Side-chain replacements in a minibinder against bacterial methylenetetrahydrofolate reductase

The surface that the binder covered on bacterial methylenetetrahydrofolate reductase centred on an exposed strand edge, the loop following it and an adjoining helix. The 65-residue minibinder paired a short strand with that edge and laid its second helix against the target helix. All structures and binding outcomes described here were computed, and none came from an assay.

Target sequence: AAGMSYFITQPVYSKEKIKEVYEATKHLDIPLFIGIMPIASYNNSLFLHNEVPGIKMSEDVLNQFKAVKDDKEKTKELSLRLSKELIDTVHEYFNGLYLITPFQRIDYSLELAAYSKAITQNKEAIS

Starting binder sequence: SDEDEREVEAFIAAYERQGASREDVERLLRLALENPHLMVAPPPRVDPLSGLSEGARRYLRELLQ

A model of the two together, with the target as the first chain:
């Protein structure tokens, strides 16, 4: 509706970051949509960690992607699993998720969008 | 409205330029419409390496594939 405001965050890559954003913003009465962009490869994780201001990967995340860097199917499986874990936390603390498709990987977003819908519908059924 | 239709078509076209099928984009949009908690970004207007030279971007695209 006219006059409605909201915020969209930069992509987050840890539960700790999601909680930090929640603590910093919970006093605001404005909807936040938390950015999630799946990591597409080990090289992608290194680029995000080293080159994108405000984004850091844990050593554990980097090592997991390194371990599967030569296996595209396992890389996708890892990416989606980590993203789903983050989405769980986003829906725990916020009412908004902003889903960003990795370059040329709409299939990732299709799966994650379906996952988000399943969680939010289940949440509404319980409450 | 005509403006809403143009916006949706532009969103789909942006994904199609990056290789997605129209069917997949429509499915993504449908999932977003069915979930008030979800907002789906248009694809990045450029890849995340847009600040690099053309040669560096080509190298990285090859490396990342």
């Amino acid at each position: 509706a006219a006059g409605m405001s909201y915020f969209i965050t930069q992509p987050v890559y840890s539960k700790e970051k999601i909680k930090e954003v929640y603590e910093a913003t919970k006093h605001l009465d404005i909807p936040l949509f938390i950015g999630i962009m799946p990591i597409a490869s080990y090289n992608n994780s290194l680029f995000l960690h080293n080159e994108v201001p405000g984004i850091k990967m844990s050593e554990d995340v980097l090592n997991q992607f390194k371990a599967v860097k030569d296996d595209k199917e396992k890389t996708k499986e890892l990416s989606l699993r980590l993203s789903k874990e983050l989405i769980d936390t986003v829906h725990e603390y916020f009412n908004g998720l902003y889903l960003i498709t990795p370059f040329q990987r709409i299939d990732y977003s299709l799966e994650l969008a379906a996952y988000s819908k399943a969680i939010t519908q289940n949440k509404e059924a319980i409450s | 409205s005509d403006e809403d239709e143009r916006e949706v078509e532009a969103f789909i076209a942006a994904y199609e330029r990056q290789g997605a099928s129209r069917e997949d984009v429509e499915r993504l949009l449908r999932l977003a419409l069915e979930n008030p908690h979800l907002m789906v970004a248009p694809p990045p207007r450029v890849d995340p390496l847009s600040g690099l030279s053309e040669g560096a971007r080509r190298y990285l695209r090859e490396l990342l594939q």

The first mutant combined V25T, R27D and P48N. In the binder's second helix, V25 had rested on target I106 and R27 on target L110, while loop residue P48 grazed target F47. Considered together, the replacements tended to worsen predicted binding. T25 and D27 only brushed their partners, and N48 had no lasting contact. The more polar or shorter side chains probably covered the hydrophobic target helix less well, although none was tested alone. The starting sequence remained the working design.

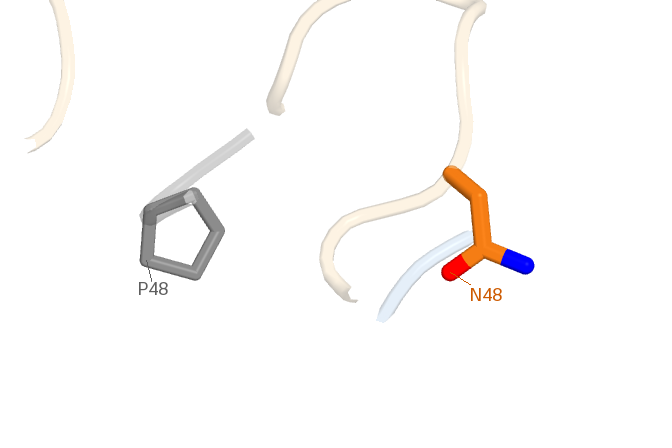
P48N, with the old binder laid onto the new pose, the old side chain gray and the new orange; target residues, blue in close-ups, are too distant to be drawn. Only one of the repeated predictions is pictured each time, with dashes for its possible hydrogen bonds; the discussion ignores those that don't recur across predictions.

The next mutant paired V25L, at the contact with target I106, with L38Q in the binder strand, where leucine had lain against target L97, L99 and A113. When these were introduced, the modelled complex was far weaker. The binder could not be placed reliably, so its new contacts were unknown. A polar amide would plausibly suit that nonpolar patch poorly, though extra bulk at binder position 25 may also have mattered.

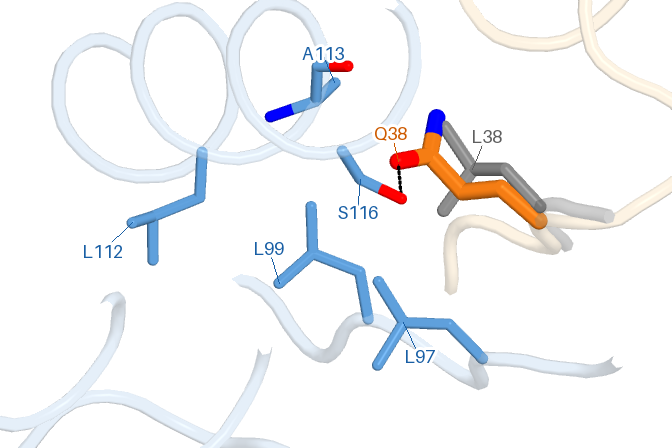
L38Q with target L97, L99, L112, A113 and S116.

D24N, R27W and H37S were made together. Binder D24 had touched target I106 and L110, and R27 had shared the latter. H37, just before the binder strand, had packed against target N95 and T120 and hydrogen-bonded to the N95 backbone. Given these replacements, predicted binding dropped sharply. N24 and W27 both touched target L110, but N24 missed I106. S37 kept the hydrogen bonds without the packing, and binder E34 stopped packing against target K117. The cost may have come from thinner side-chain coverage at several sites.

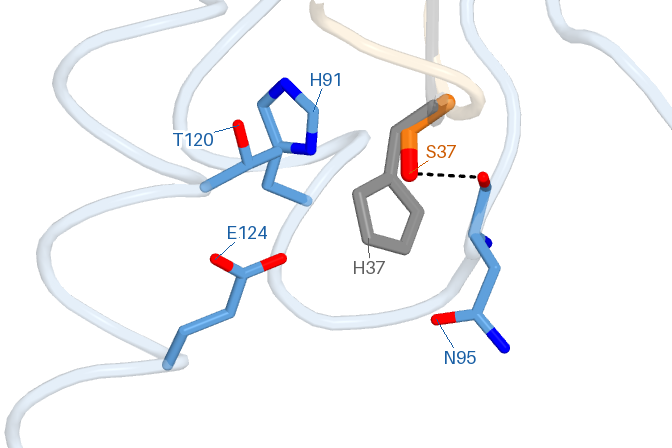
H37S with target H91, N95, T120 and E124.

A20V altered the loop between the binder's first two helices, where alanine had sat against target I106. In this model, the replacement appeared to leave the binder worse at binding. V20 reached target Q104 as well as I106, and binder L31 gained target L110, but binder V25 lost its hold on target I106. The branched side chain seemed to displace a neighbour from a site that alanine had already fitted.

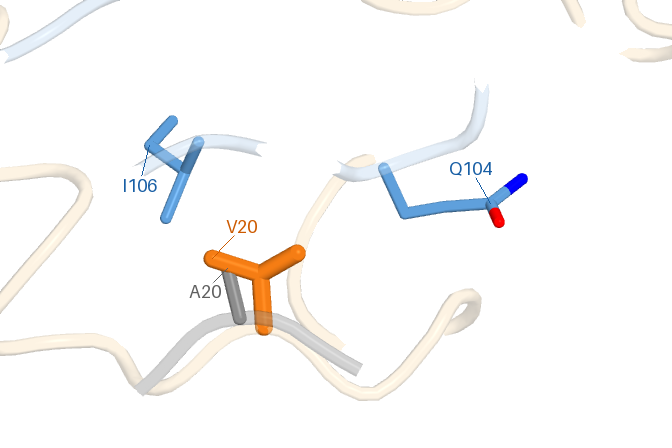
A20V with target Q104 and I106.

Another mutant changed the same alanine through A20I and added E34Q and M39L. Binder E34 had formed a salt bridge with target K117, and strand residue M39 had lain among target Y6, F33 and Y98. Once these were in the sequence, computed affinity was much lower. The binder shifted, and I20, like valine, reached target Q104 while binder V25 lost target I106. Q34 exchanged the salt bridge for a hydrogen bond, whereas L39 kept methionine's partners. Crowding at position 20 and the lost charge pair were both plausible causes.

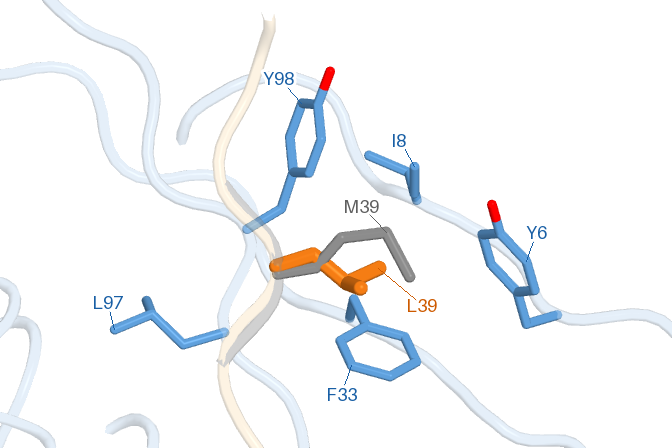
M39L with target Y6, I8, F33, L97 and Y98.

Y15S and V25Q changed binder residues that had both leaned on target I106. Y15, in the first helix, had also packed against target T101 and hydrogen-bonded to it. This mutant was expected to bind far less avidly than the working design. No dependable binding geometry emerged. Exchanging an aromatic ring and a valine for polar groups probably stripped away the hydrophobic surroundings of target I106.

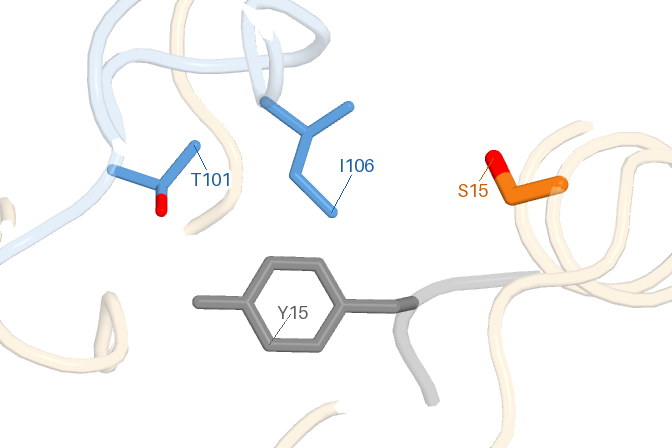
Y15S, laid onto the earlier design's pose, with target T101 and I106.

D24G and V25M replaced neighbours in the second helix, both of which had touched target I106, with D24 also reaching target L110. Taken as a pair, they tended to worsen modelled binding greatly. The binder's position was too uncertain for contacts to be assigned. Glycine may have loosened the helix, and the longer methionine may have fitted poorly in the space left by valine.

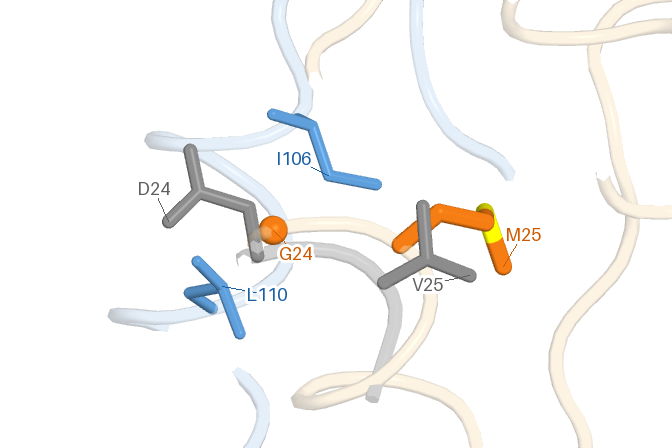
D24G and V25M with target I106 and L110.

Y15Q, M39Y and P42V followed. Binder Y15 had covered target T101 and I106, M39 had met the target's aromatic cluster of Y6, F33 and Y98, and binder P42 had skimmed target Y98. With these introduced, the predicted complex was much weaker. There was no trustworthy arrangement to inspect. Removing a ring at position 15 or forcing one into the place of a flexible methionine could each have contributed, as could the loss of proline's rigidity.

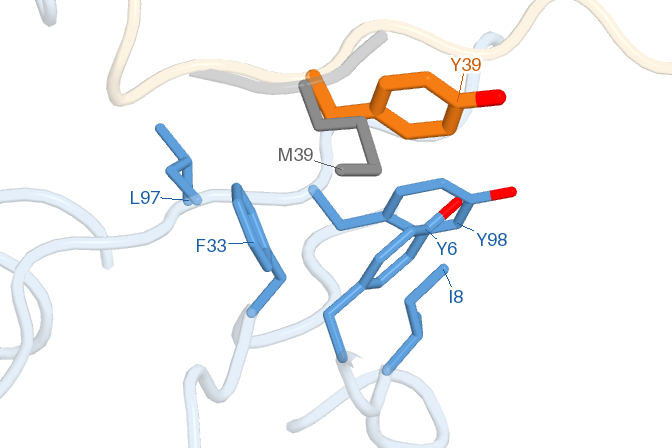
M39Y with target Y6, I8, F33, L97 and Y98.

Y15N, H37D and M39F changed the same tyrosine and methionine, along with the histidine that had lain against target N95 and T120. Computed binding, given this combination, fell steeply. The binder again had no well-defined placement. Every mutant with a smaller polar residue at position 15 had fared badly, consistent with a need for the ring, but each carried other replacements that could have been responsible.

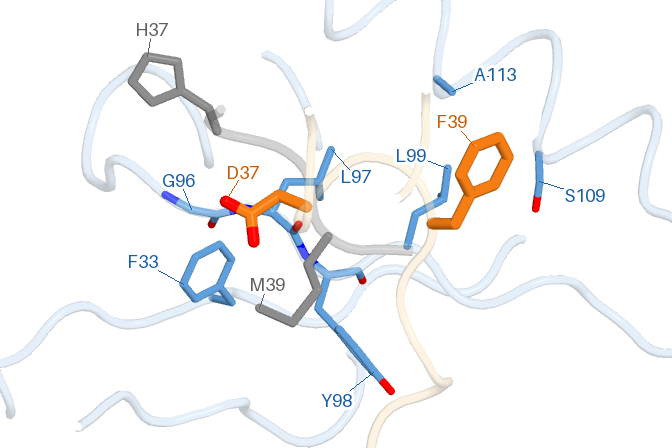
M39F and H37D, laid onto the earlier design's pose, with target F33, G96, L97, Y98, L99, S109 and A113.

N35E lay in the loop after the second helix, where asparagine had hydrogen-bonded to target S116 and T120 and rested against K117. In the model, this replacement appeared to make the design a poorer binder. E35 bonded to and packed against target T120 but lost S116 and K117, forming no salt bridge with the lysine. The shorter amide, able to donate as well as accept hydrogen bonds, probably matched the target hydroxyls better.

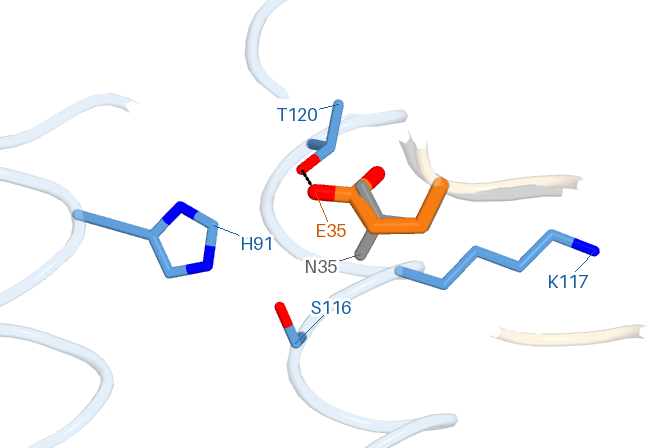
N35E with target H91, S116, K117 and T120.

D47E lengthened an acidic residue that had touched target F103 from the loop after the binder strand. Once it was in the sequence, predicted affinity was higher. E47 still lay against target F103, while binder Y15 lost its hydrogen bond to target T101, and binder L31 and E34 lost packing against target A114 and K117, respectively. These contacts did not explain the gain, although the extra methylene may have let the side chain lie along the ring with its charge farther away. D47E was carried into the working design.

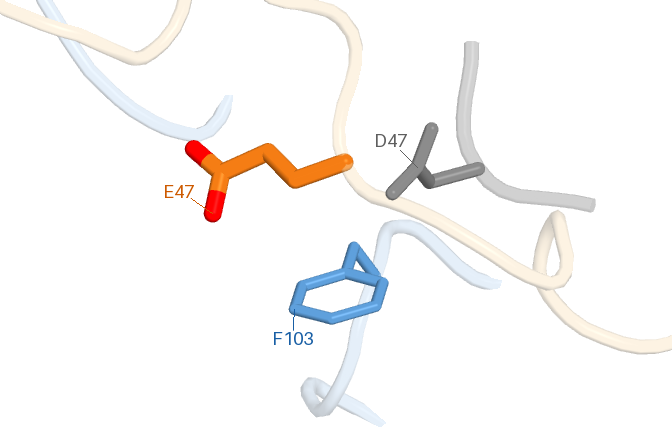
D47E with target F103.

L28F, P43S and R45A were made on that background. L28, in the second helix, had contacted target I106, S109 and L110. In the binder loop, P43 had rested on target T101 and R45 had grazed target F103. The mutant was expected to bind about as avidly as the working design, and it was not kept. F28 additionally reached target L99 and A113, S43 brushed target Y98 and I100, and A45 had no stable partner. Binder P44, P48 and S50 gained target I100, Y98 and Y6, respectively, but binder Q18 lost target Q104 and binder N35 lost its bond to target S116. Gains and losses may have cancelled.

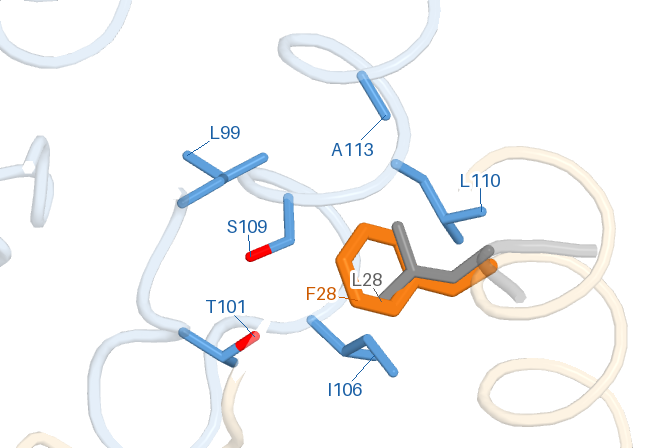
L28F with target L99, T101, I106, S109, L110 and A113.

Q18L, P36F and A41G came next. In the working design, Q18 of the first helix had touched target F103 and Q104 and bonded to the Q104 backbone, while loop residue P36 had skimmed target F33. Strand residue A41 had packed against target Y98 and I100 and paired with the backbone of L99 and T101. Considered jointly, the replacements tended to worsen predicted binding severely. No reliable complex was obtained. Glycine may have destabilised the strand pairing, and leucine could not supply glutamine's side-chain hydrogen bond.

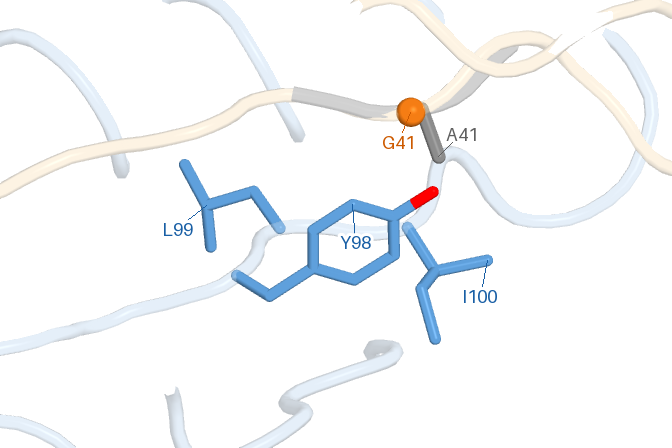
A41G with target Y98, L99 and I100.

L28F, at the contact with target I106, S109 and L110, was also combined with S53T, at a binder loop position with no persistent partner. When this pair was introduced, the computed complex was far weaker. F28 again added target L99 and A113, and T53 stayed unengaged. Binder L31 regained target A114, while binder D24 lost target I106. The contacts did not account for so large a drop, but phenylalanine's wider reach had yielded no net improvement in either mutant.

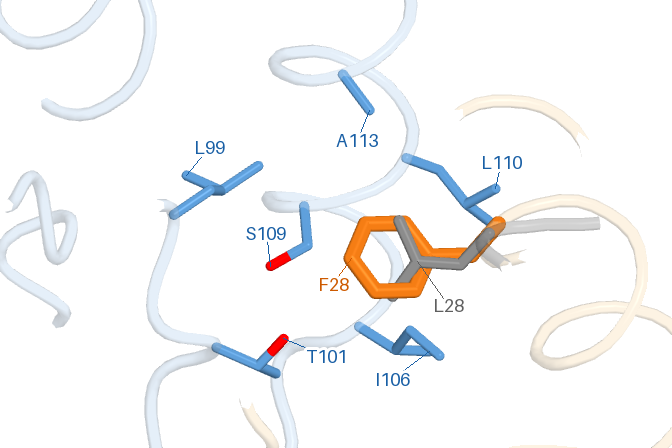
L28F among target L99, T101, I106, S109, L110 and A113.

H37K, P43G and R45E flanked the binder strand. H37 had touched target N95 and T120, P43 had rested on target T101, and R45 had lightly met target F103. Given these replacements, predicted binding rose. K37 lost the hydrogen bond to target N95 but kept both the packing that serine had lacked and the backbone pairing with target L97. G43 only brushed target Y98, I100 and T101, and E45 had no regular partner. Binder P44 and P48 gained target I100 and Y98, while binder Y15, Q18 and M39 lost packing against target T101, Q104 and I8, respectively. Glycine may have let the loop settle differently, though no replacement could be credited alone. All three entered the working design.

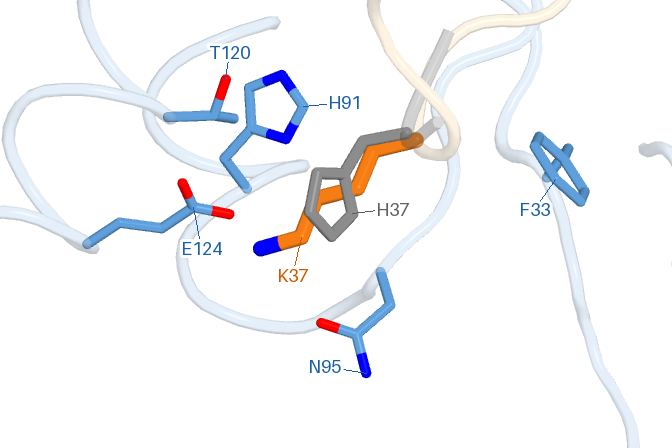
H37K with target F33, H91, N95, T120 and E124.

L49E and S50P lay farther along that loop. In the working design, L49 had lacked a consistent contact and S50 had touched target Y6. In this model, the pair appeared to leave the binder better at binding. E49 packed against target N43, and P50 against target N43 and L46. Binder E47 gained a hydrogen bond to target N44 and renewed its packing against F103, and binder E34 again lay against target K117. Binder P44 and P48 gave up their recent partners, and Q18 left target F103. The loop seemed to have moved toward another target helix, perhaps steadied by proline. Both replacements were kept.

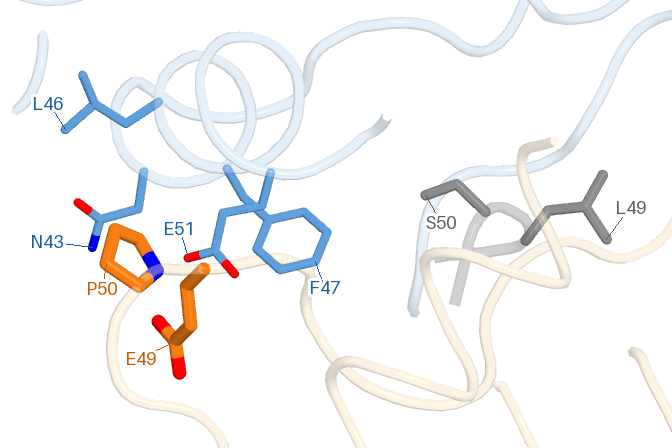
S50P and L49E, with the old binder laid onto the new pose, beside target N43, L46, F47 and E51.

The best design overall carried H37K, P43G, R45E, D47E, L49E and S50P. It was predicted to bind far better than the starting binder, with a confidently modelled interface.

Final binder sequence: SDEDEREVEAFIAAYERQGASREDVERLLRLALENPKLMVAPGPEVEPEPGLSEGARRYLRELLQ

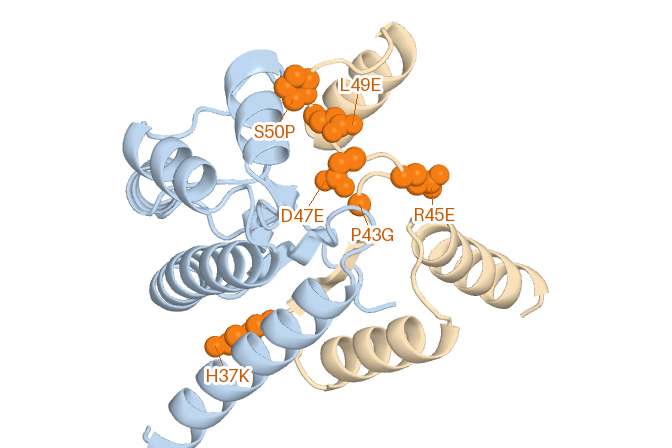
The whole final complex, with the target pale blue, the binder pale orange and side chains that differ from the start as orange spheres.

The predictions favored a binder strand paired with the backbone of target L97, L99 and T101, with nonpolar L38, M39 and A41 covering the adjacent side chains. Around target I106 and L110, they favored an aromatic Y15, a small A20 and aliphatic V25 and L28, bordered by binder D24 and R27. At the polar rim, the preferred binder residues were an acid at 34 for target K117, a short amide at 35 for target S116, and a side chain at 37 long enough to reach target N95 and T120.

Beyond the strand, the favored design had G43 bonded through its backbone to target T101, E47 engaging target N44, F103 and R105, and E49 and P50 against target N43. Binder R57 and R61 in the third helix, though never varied, formed salt bridges with target E51. The clearest changes to avoid, each tested alone, were a branched residue at binder position 20 and glutamate at 35. Less directly, the combined mutants argued against smaller polar residues at 15, polar residues at 38, any of the tested departures from valine at 25, and glycine at 24 or 41.